Side-chain swaps in a minibinder against a DUF3830 family protein

The target, a DUF3830 family protein from Oscillospiraceae (possibly one domain of it): MRKIKIEFPKARITVYATVLEDKFPELADEFWEKIKEPMECEAHNTLSTGDYVQCRPIPPYHVPKYVGDQSNPLGGSDVPALCDCVNGDIAWSGWYFALTYGPCTEPLPNMGPIMAKVDPEYLDEFHRGGMDCWNHTYLYHELATVIFSRGEEA

The starting minibinder, 91 residues long: HSEEEEKRRLVDIVQSSLEKLRRRLYKEEGYDAYVLHRAIKRFIVDFYHAIRKSDDPEEVFEELFEEFAEEIGLEDPEEAMEMAMEEIFGR

Backbone model:
């Protein structure tokens, strides 16, 4: 199974996630192609609604023409609410990854379907990486980045 | 900026300790995840700002932990404080 390598450079944390190959294989192939080279992203953590961060590429990609319907790109039932996501859930929005790194309280929809899950042995480090992004963004007022690349198969 | 790096490292240590406590309280004692999440975020913000003005981070931690324990309704705040102080400061 394909692995996503996720790095939090300022926290000096590296974790691995396993792609969910069966649900949306074409969408998985899309982000797999985009991380053929490392994708460096800026972290856009939610302030207070939960442990959730949108990781937008640097430099920003064009807004994709569209992935699905404008109002519901991949169907409503395929995109979970944030409050139903758990630490390690990785969503793909069609052009960026969104990470759930701990509890979320909002019933708002995630930015896309869950396409990968952080491997269980890395969940604590993944949580700390997300918290480090929050600290840099809201305590230190400095850019936090997250890097996505192809990991080796375990 | 060396001094700032030490403060940020201390914030990381404190945050890690509080996150361990949160996981235990949530999983084993049924505390509300939302209440714990917000209380820890507030603690970390207050802690960082206070240690920039104080040379006694242990005293800052103790004062803020008392408020945190009250906010979340912690049943044994003295024991929890003692364990956290040992983990963070070696006391």

The site is a helical stretch of the target, from His127 to Tyr140, together with neighboring loops that carry Gly50, Asp51, Pro103, Thr105 and Glu142. The binder meets it with two helices, the first presenting Arg8, Asp12, Gln15, Glu19 and Arg22, and the second Tyr34, His37, Lys41, Val45 and Tyr48. All structures here are computed, and every verdict on binding comes from those models rather than from measurement.

Each mutant is made from, and compared with, the best design so far, called the parent. Swapped residues always belong to the binder, and the partners they touch belong to the target.

1. The first mutant has asparagine in place of Gln15 and methionine in place of Arg23. Gln15 lies against Met131 and hydrogen-bonds to Asn135, while Arg23 only grazes Asp124. Predicted binding is weaker. Asn15 keeps Met131 but loses the hydrogen bond, plausibly because it is a carbon shorter. Met23 settles against Pro103, and the salt bridge to the target's Asp51 passes from Lys41 to Arg22, so the loss cannot be pinned on one swap.

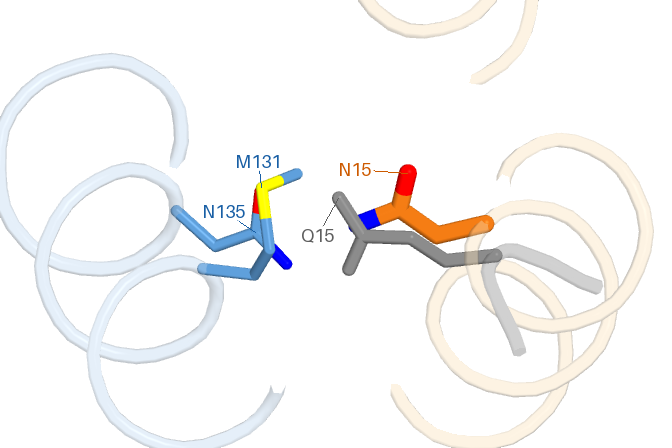
Asparagine in place of Gln15 beside the target's Met131 and Asn135, with the old side chain gray, the new one orange and target residues blue. In every panel, a dashed line is a polar contact in that particular model; a bond that most other predictions lack is treated as absent in the text.

2. Valine goes in place of Arg8, and leucine in place of Lys41. Arg8 rests on Tyr140 and forms a salt bridge with Glu142; Lys41 similarly combines Trp134 with Asp51. Predicted affinity falls steeply, and the binder can no longer be placed reliably. Removing a charge pair from each helix is a likely cause, though their shares are unknown.

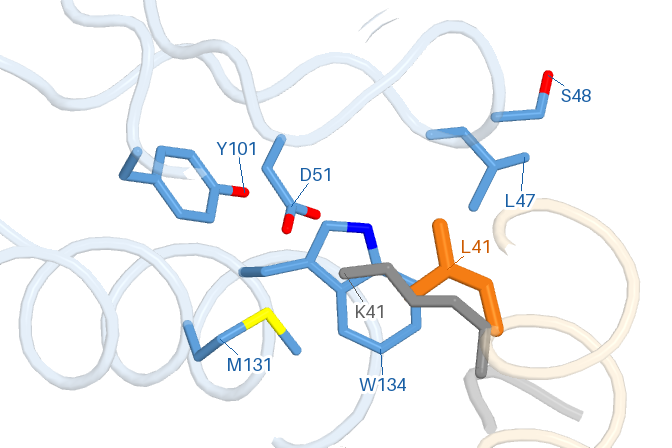
Leucine in place of Lys41, with the target's Asp51, Met131 and Trp134.

3. Here serine stands in place of Gln15, the partner of Met131 and Asn135, and tyrosine in place of Lys41, the partner of Asp51 and Trp134. The combination is predicted to be harmful, and the modelled complex is too uncertain to read. Serine may be too short to reach Asn135, and tyrosine has no positive charge to offer Asp51.

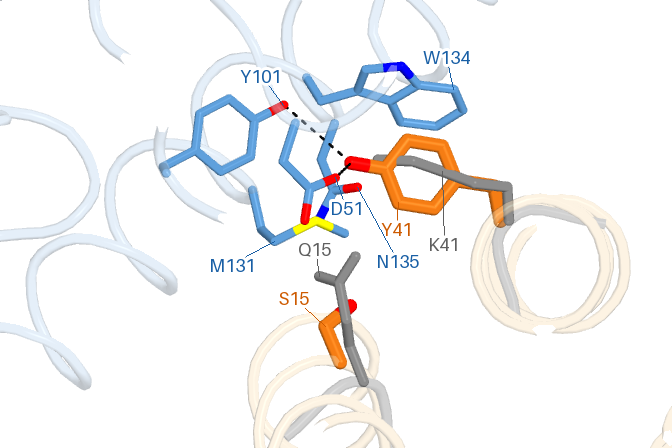
Tyrosine in place of Lys41 and serine in place of Gln15, with the target's Asp51, Met131, Trp134 and Asn135.

4. This mutant carries aspartate in place of Glu19, which touches and hydrogen-bonds to His127, and glutamate in place of Tyr34, which leans on Thr105. Predicted binding is essentially unchanged. Both new residues keep the old contacts, and Arg22 takes over Asp51 from Lys41. Unless the effects cancel, neither the length of Glu19 nor the ring of Tyr34 seems essential.

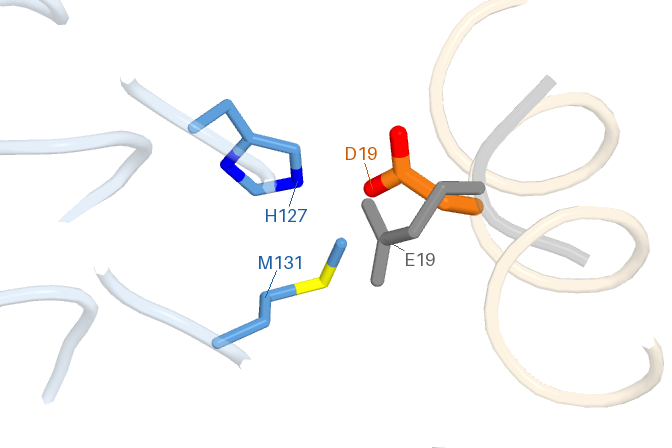
Aspartate in place of Glu19, near the target's His127 and Met131.

5. Serine is tried in place of Glu19, the partner of His127. Predicted binding is stronger, and this mutant becomes the parent. Ser19 preserves the hydrogen bond with less bulk. Arg22 again takes Asp51 from Lys41, His37 gains contact with Ser48, and Val45 slips off Trp134. Since the equally short-reaching but charged aspartate brought no gain in mutant 4, shedding a negative charge in the neighborhood of Asp51 may be what helps.

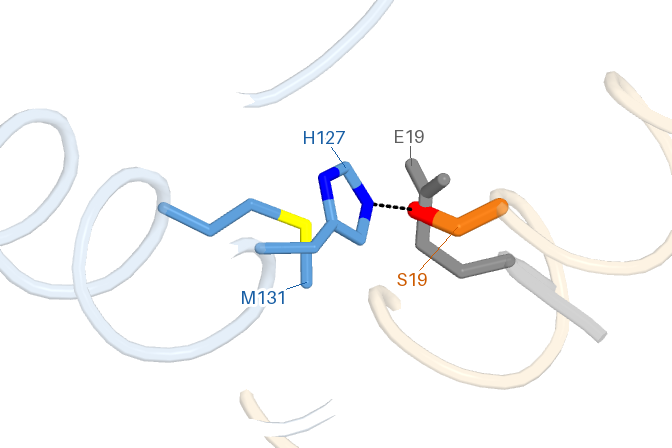
Serine in place of Glu19, near the target's His127 and Met131.

6. Next come glutamine in place of Arg8, which holds Tyr140 and Glu142, and leucine in place of Tyr48, which covers Leu139 and Tyr140. The pair is predicted to be strongly deleterious, with no trustworthy arrangement of the two chains. Both swaps shrink side chains around Tyr140, and glutamine cannot form the salt bridge, so this end of the interface probably loses its hold.

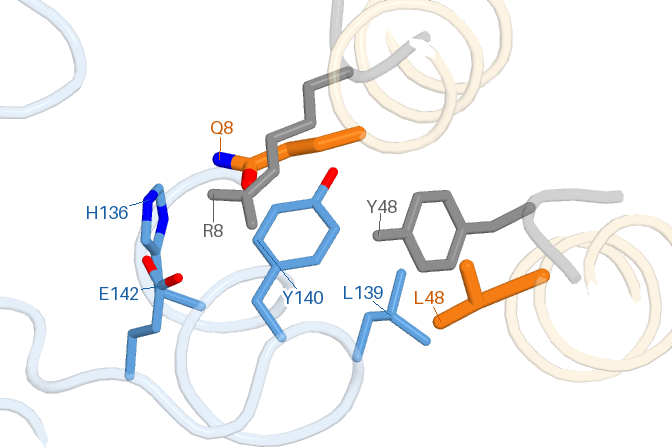
Glutamine in place of Arg8 and leucine in place of Tyr48, with the target's Leu139, Tyr140 and Glu142.

7. Glutamate in place of Arg8 reverses the charge facing Glu142, and glutamine in place of Ile44 alters a residue that just brushes Leu139. Predicted binding is much weaker, and the binder's position is uncertain. Repulsion from Glu142 is a reasonable suspect, although a polar group at the mostly inward-looking position 44 could contribute.

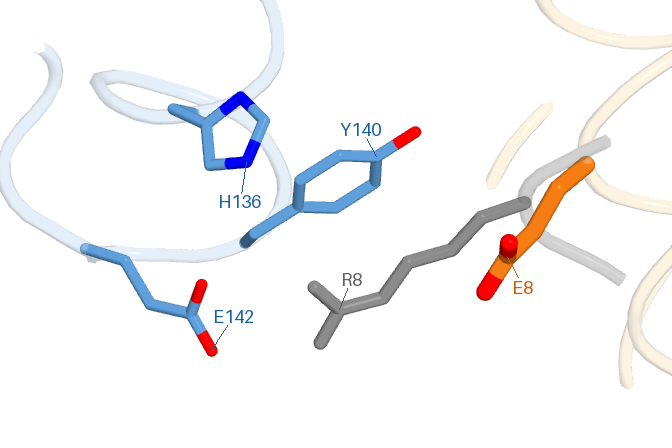
Glutamate in place of Arg8, with the target's His136, Tyr140 and Glu142.

8. Glutamine in place of Arg8, the partner of Tyr140 and Glu142, is now combined with proline in place of Ser19, which hydrogen-bonds to His127. There is a large fall in predicted affinity, and no dependable model of the complex. Beyond the missing charge, proline has neither a hydroxyl for His127 nor a backbone NH, and may distort the first helix.

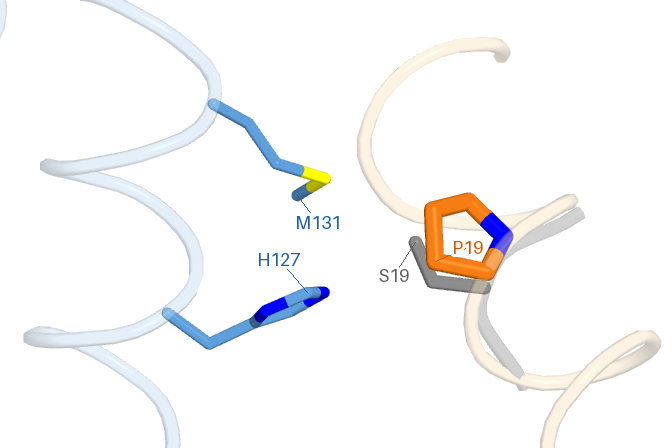
Proline in place of Ser19, laid onto the parent's pose near the target's His127 and Met131.

9. The second helix receives tyrosine in place of Lys41 and phenylalanine in place of Val45, whose contacts in this parent are Trp134 and Leu139 respectively. The swaps are predicted to be neutral. Tyr41 hydrogen-bonds to Asp51 and lies against Met131 and Trp134, while Phe45 stays on Leu139. There is evidently room for rings, but the added contacts bring no net gain. This casts suspicion on Ser15 in mutant 3, though the backgrounds differ.

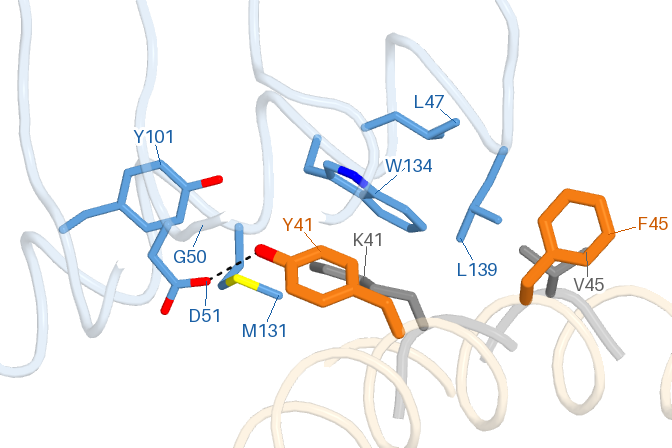
Tyrosine in place of Lys41 and phenylalanine in place of Val45, with the target's Asp51, Met131, Trp134 and Leu139.

10. Leucine goes in place of Asp12, which sits close to the like charge of Asp132. Predicted affinity holds about level. Leu12 nestles against Met131 and Asp132, while His37 loses Ser48. Trading a repulsion for packing looks favorable, and the contacts do not clearly explain the lack of benefit. The parent keeps Asp12.

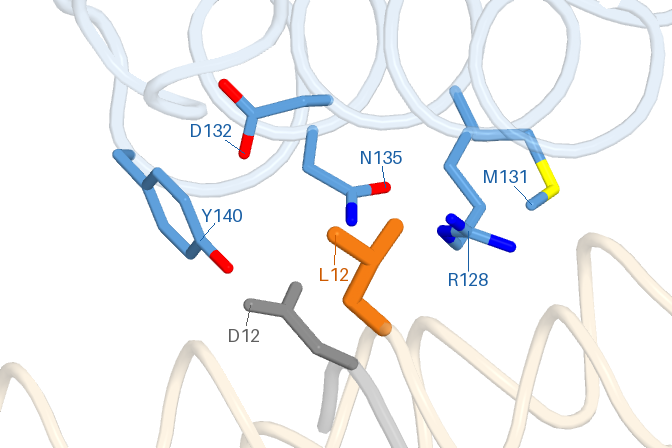
Leucine in place of Asp12, with the target's Arg128, Met131 and Asp132.

11. This mutant has tyrosine in place of Arg8, methionine in place of Gln15 and lysine in place of His37. Arg8 pairs with Glu142, Gln15 bonds to Asn135, and His37 fits against Ser48 and Gly50 while bonding to Asp51. Together the swaps are predicted to be very harmful, leaving the docking unresolved. With three polar contacts disturbed at once, none can be singled out.

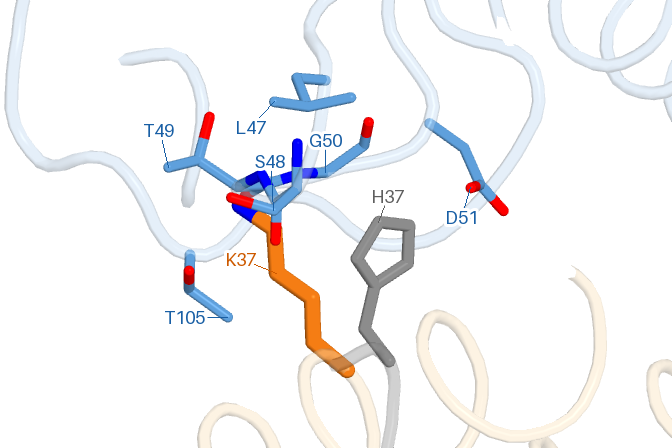
Lysine in place of His37, laid onto the parent's pose by the target's Ser48, Gly50 and Asp51.

12. Tryptophan stands in place of Val11, which lightly touches Asn135, Leu139 and Tyr140, and tyrosine in place of His37, on the loop from Ser48 to Asp51. Predicted binding is far weaker, and no reliable complex emerges. Both side chains grow where the target is already close, so crowding at either position could be responsible.

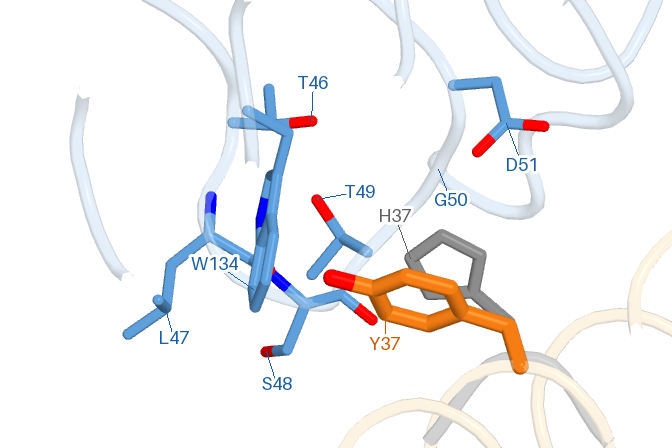
Tyrosine in place of His37, laid onto the parent's pose by the target's Ser48, Gly50, Asp51 and Trp134.

13. Leucine in place of Tyr48, the residue spanning Leu139 and Tyr140, is now tested alone. It is predicted to be deleterious. Leu48 reaches only Tyr140; Ile44 picks up Leu139 and Asp12 bonds to Asn135, without making up the difference. The broad ring probably covers this hydrophobic patch better. The loss is smaller than in mutant 6, suggesting that Gln8 added to the damage there.

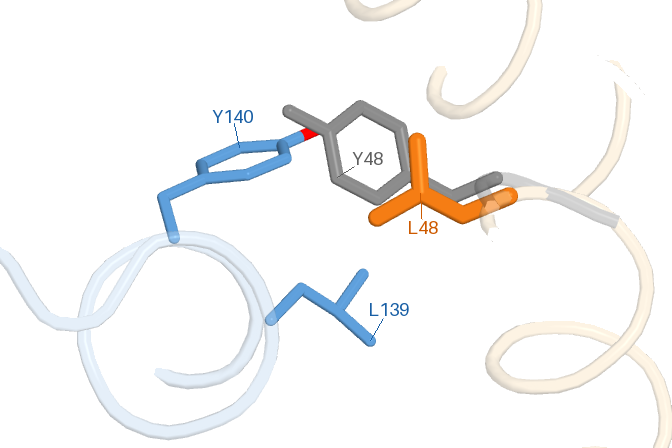
Leucine in place of Tyr48, with the target's Leu139 and Tyr140.

14. The only swap is isoleucine in place of Arg8, which lies on Tyr140 and pairs with Glu142. Predicted affinity falls sharply, and the binder finds no well-defined position. Replacing Arg8 is therefore sufficient for a large predicted loss. The likely requirement is a long side chain with a positive tip, which none of the substitutes tried here supplies.

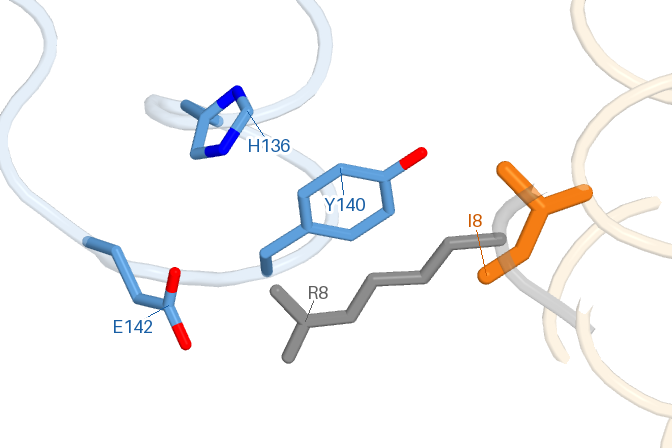
Isoleucine in place of Arg8, with the target's His136, Tyr140 and Glu142.

15. Lysine goes in place of Tyr34, which leans on Thr105, and arginine in place of Glu86, on the fourth helix with no lasting target contact. The pair is predicted to be beneficial and becomes the parent. Lys34 retains Thr105 and adds a salt bridge to Glu106; Val45 regains Trp134, and His37 loses Ser48. The bridge is an attractive explanation, but Arg86, although still without a steady partner, might help through overall charge or the binder's fold.

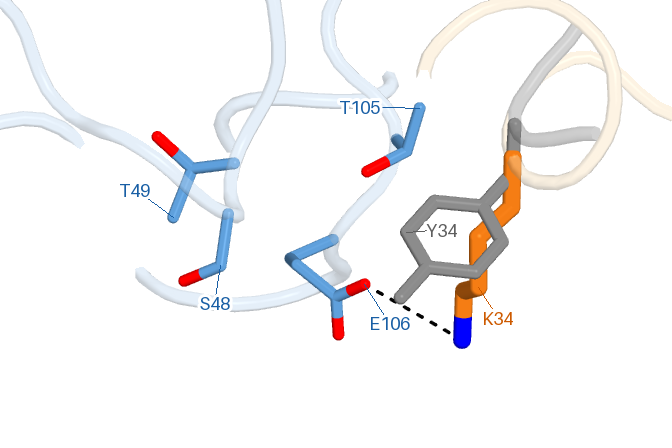
Lysine in place of Tyr34, with the target's Thr105 and Glu106.

16. The first helix takes leucine in place of Asp12, aspartate in place of Ile13 and glutamine in place of Arg23. Asp12 is near Asp132, Ile13 has no steady partner, and Arg23 skims Asp124. Predicted binding is stronger, and all three swaps are kept. Arg128 is now engaged: Leu12 lies against it as well as Met131 and Asp132, Asp13 forms a salt bridge with it, and the binder's Ser16 hydrogen-bonds to it. Gln23 only brushes Pro103, and Val45 leaves Trp134. Since Leu12 alone was neutral in an earlier parent, the gain may come from this combined grip on Arg128.

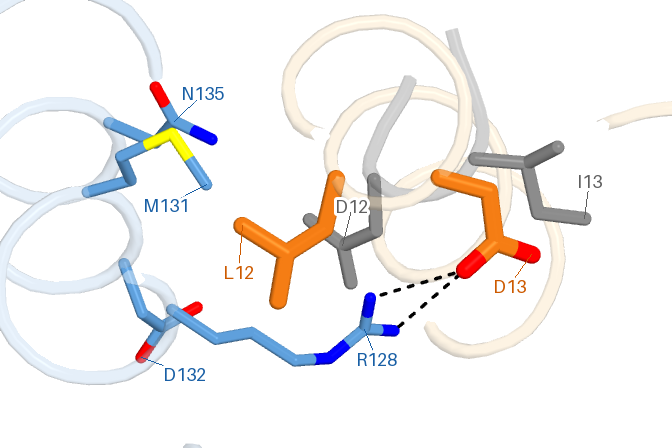
Leucine in place of Asp12 and aspartate in place of Ile13, with the target's Arg128, Met131 and Asp132.

Mutant 16 is the best design overall, with a confidently modelled interface and much stronger predicted binding than the start. It carries Leu12, Asp13, Ser19, Gln23, Lys34 and Arg86.

Its sequence: HSEEEEKRRLVLDVQSSLSKLRQRLYKEEGYDAKVLHRAIKRFIVDFYHAIRKSDDPEEVFEELFEEFAEEIGLEDPEEAMEMAMREIFGR

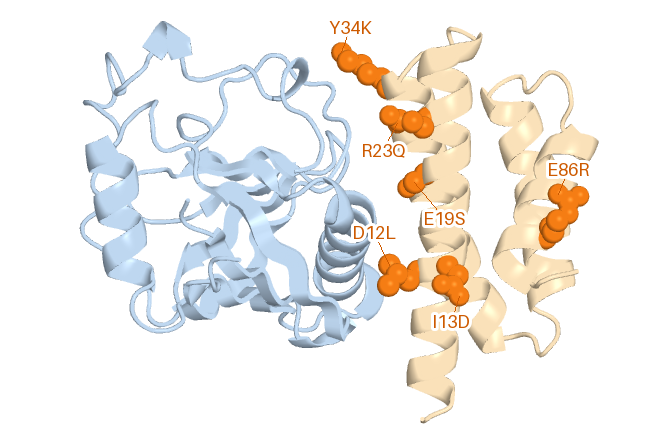
The whole final complex, with the target pale blue, the binder pale orange and the side chains that differ from the start as orange spheres.

The predictions favor, above all, arginine at binder position 8, lying on the target's Tyr140 and pairing with Glu142, with tyrosine at 48 covering Leu139 and Tyr140. Along the first helix they favor a small, uncharged hydrogen-bonding residue at 19 for His127 and, as a group, leucine at 12, aspartate at 13 and serine at 16 around Arg128. Gln15, reaching Asn135 across Met131, and His37, against Gly50, look worth keeping, though neither was changed alone.

The target's Asp51 finds a positive partner in Arg22. Lysine at 34 is favored together with Arg86, although in the final model it touches only Thr105 and its bridge to Glu106 is gone. Positions 41 and 45, facing Trp134 and Leu139, accept aromatic rings without predicted gain. The models argue against replacing Arg8 or trimming Tyr48 to leucine and, less certainly, against shortening Gln15, putting proline in the first helix, or adding bulk at 11 and 37 together.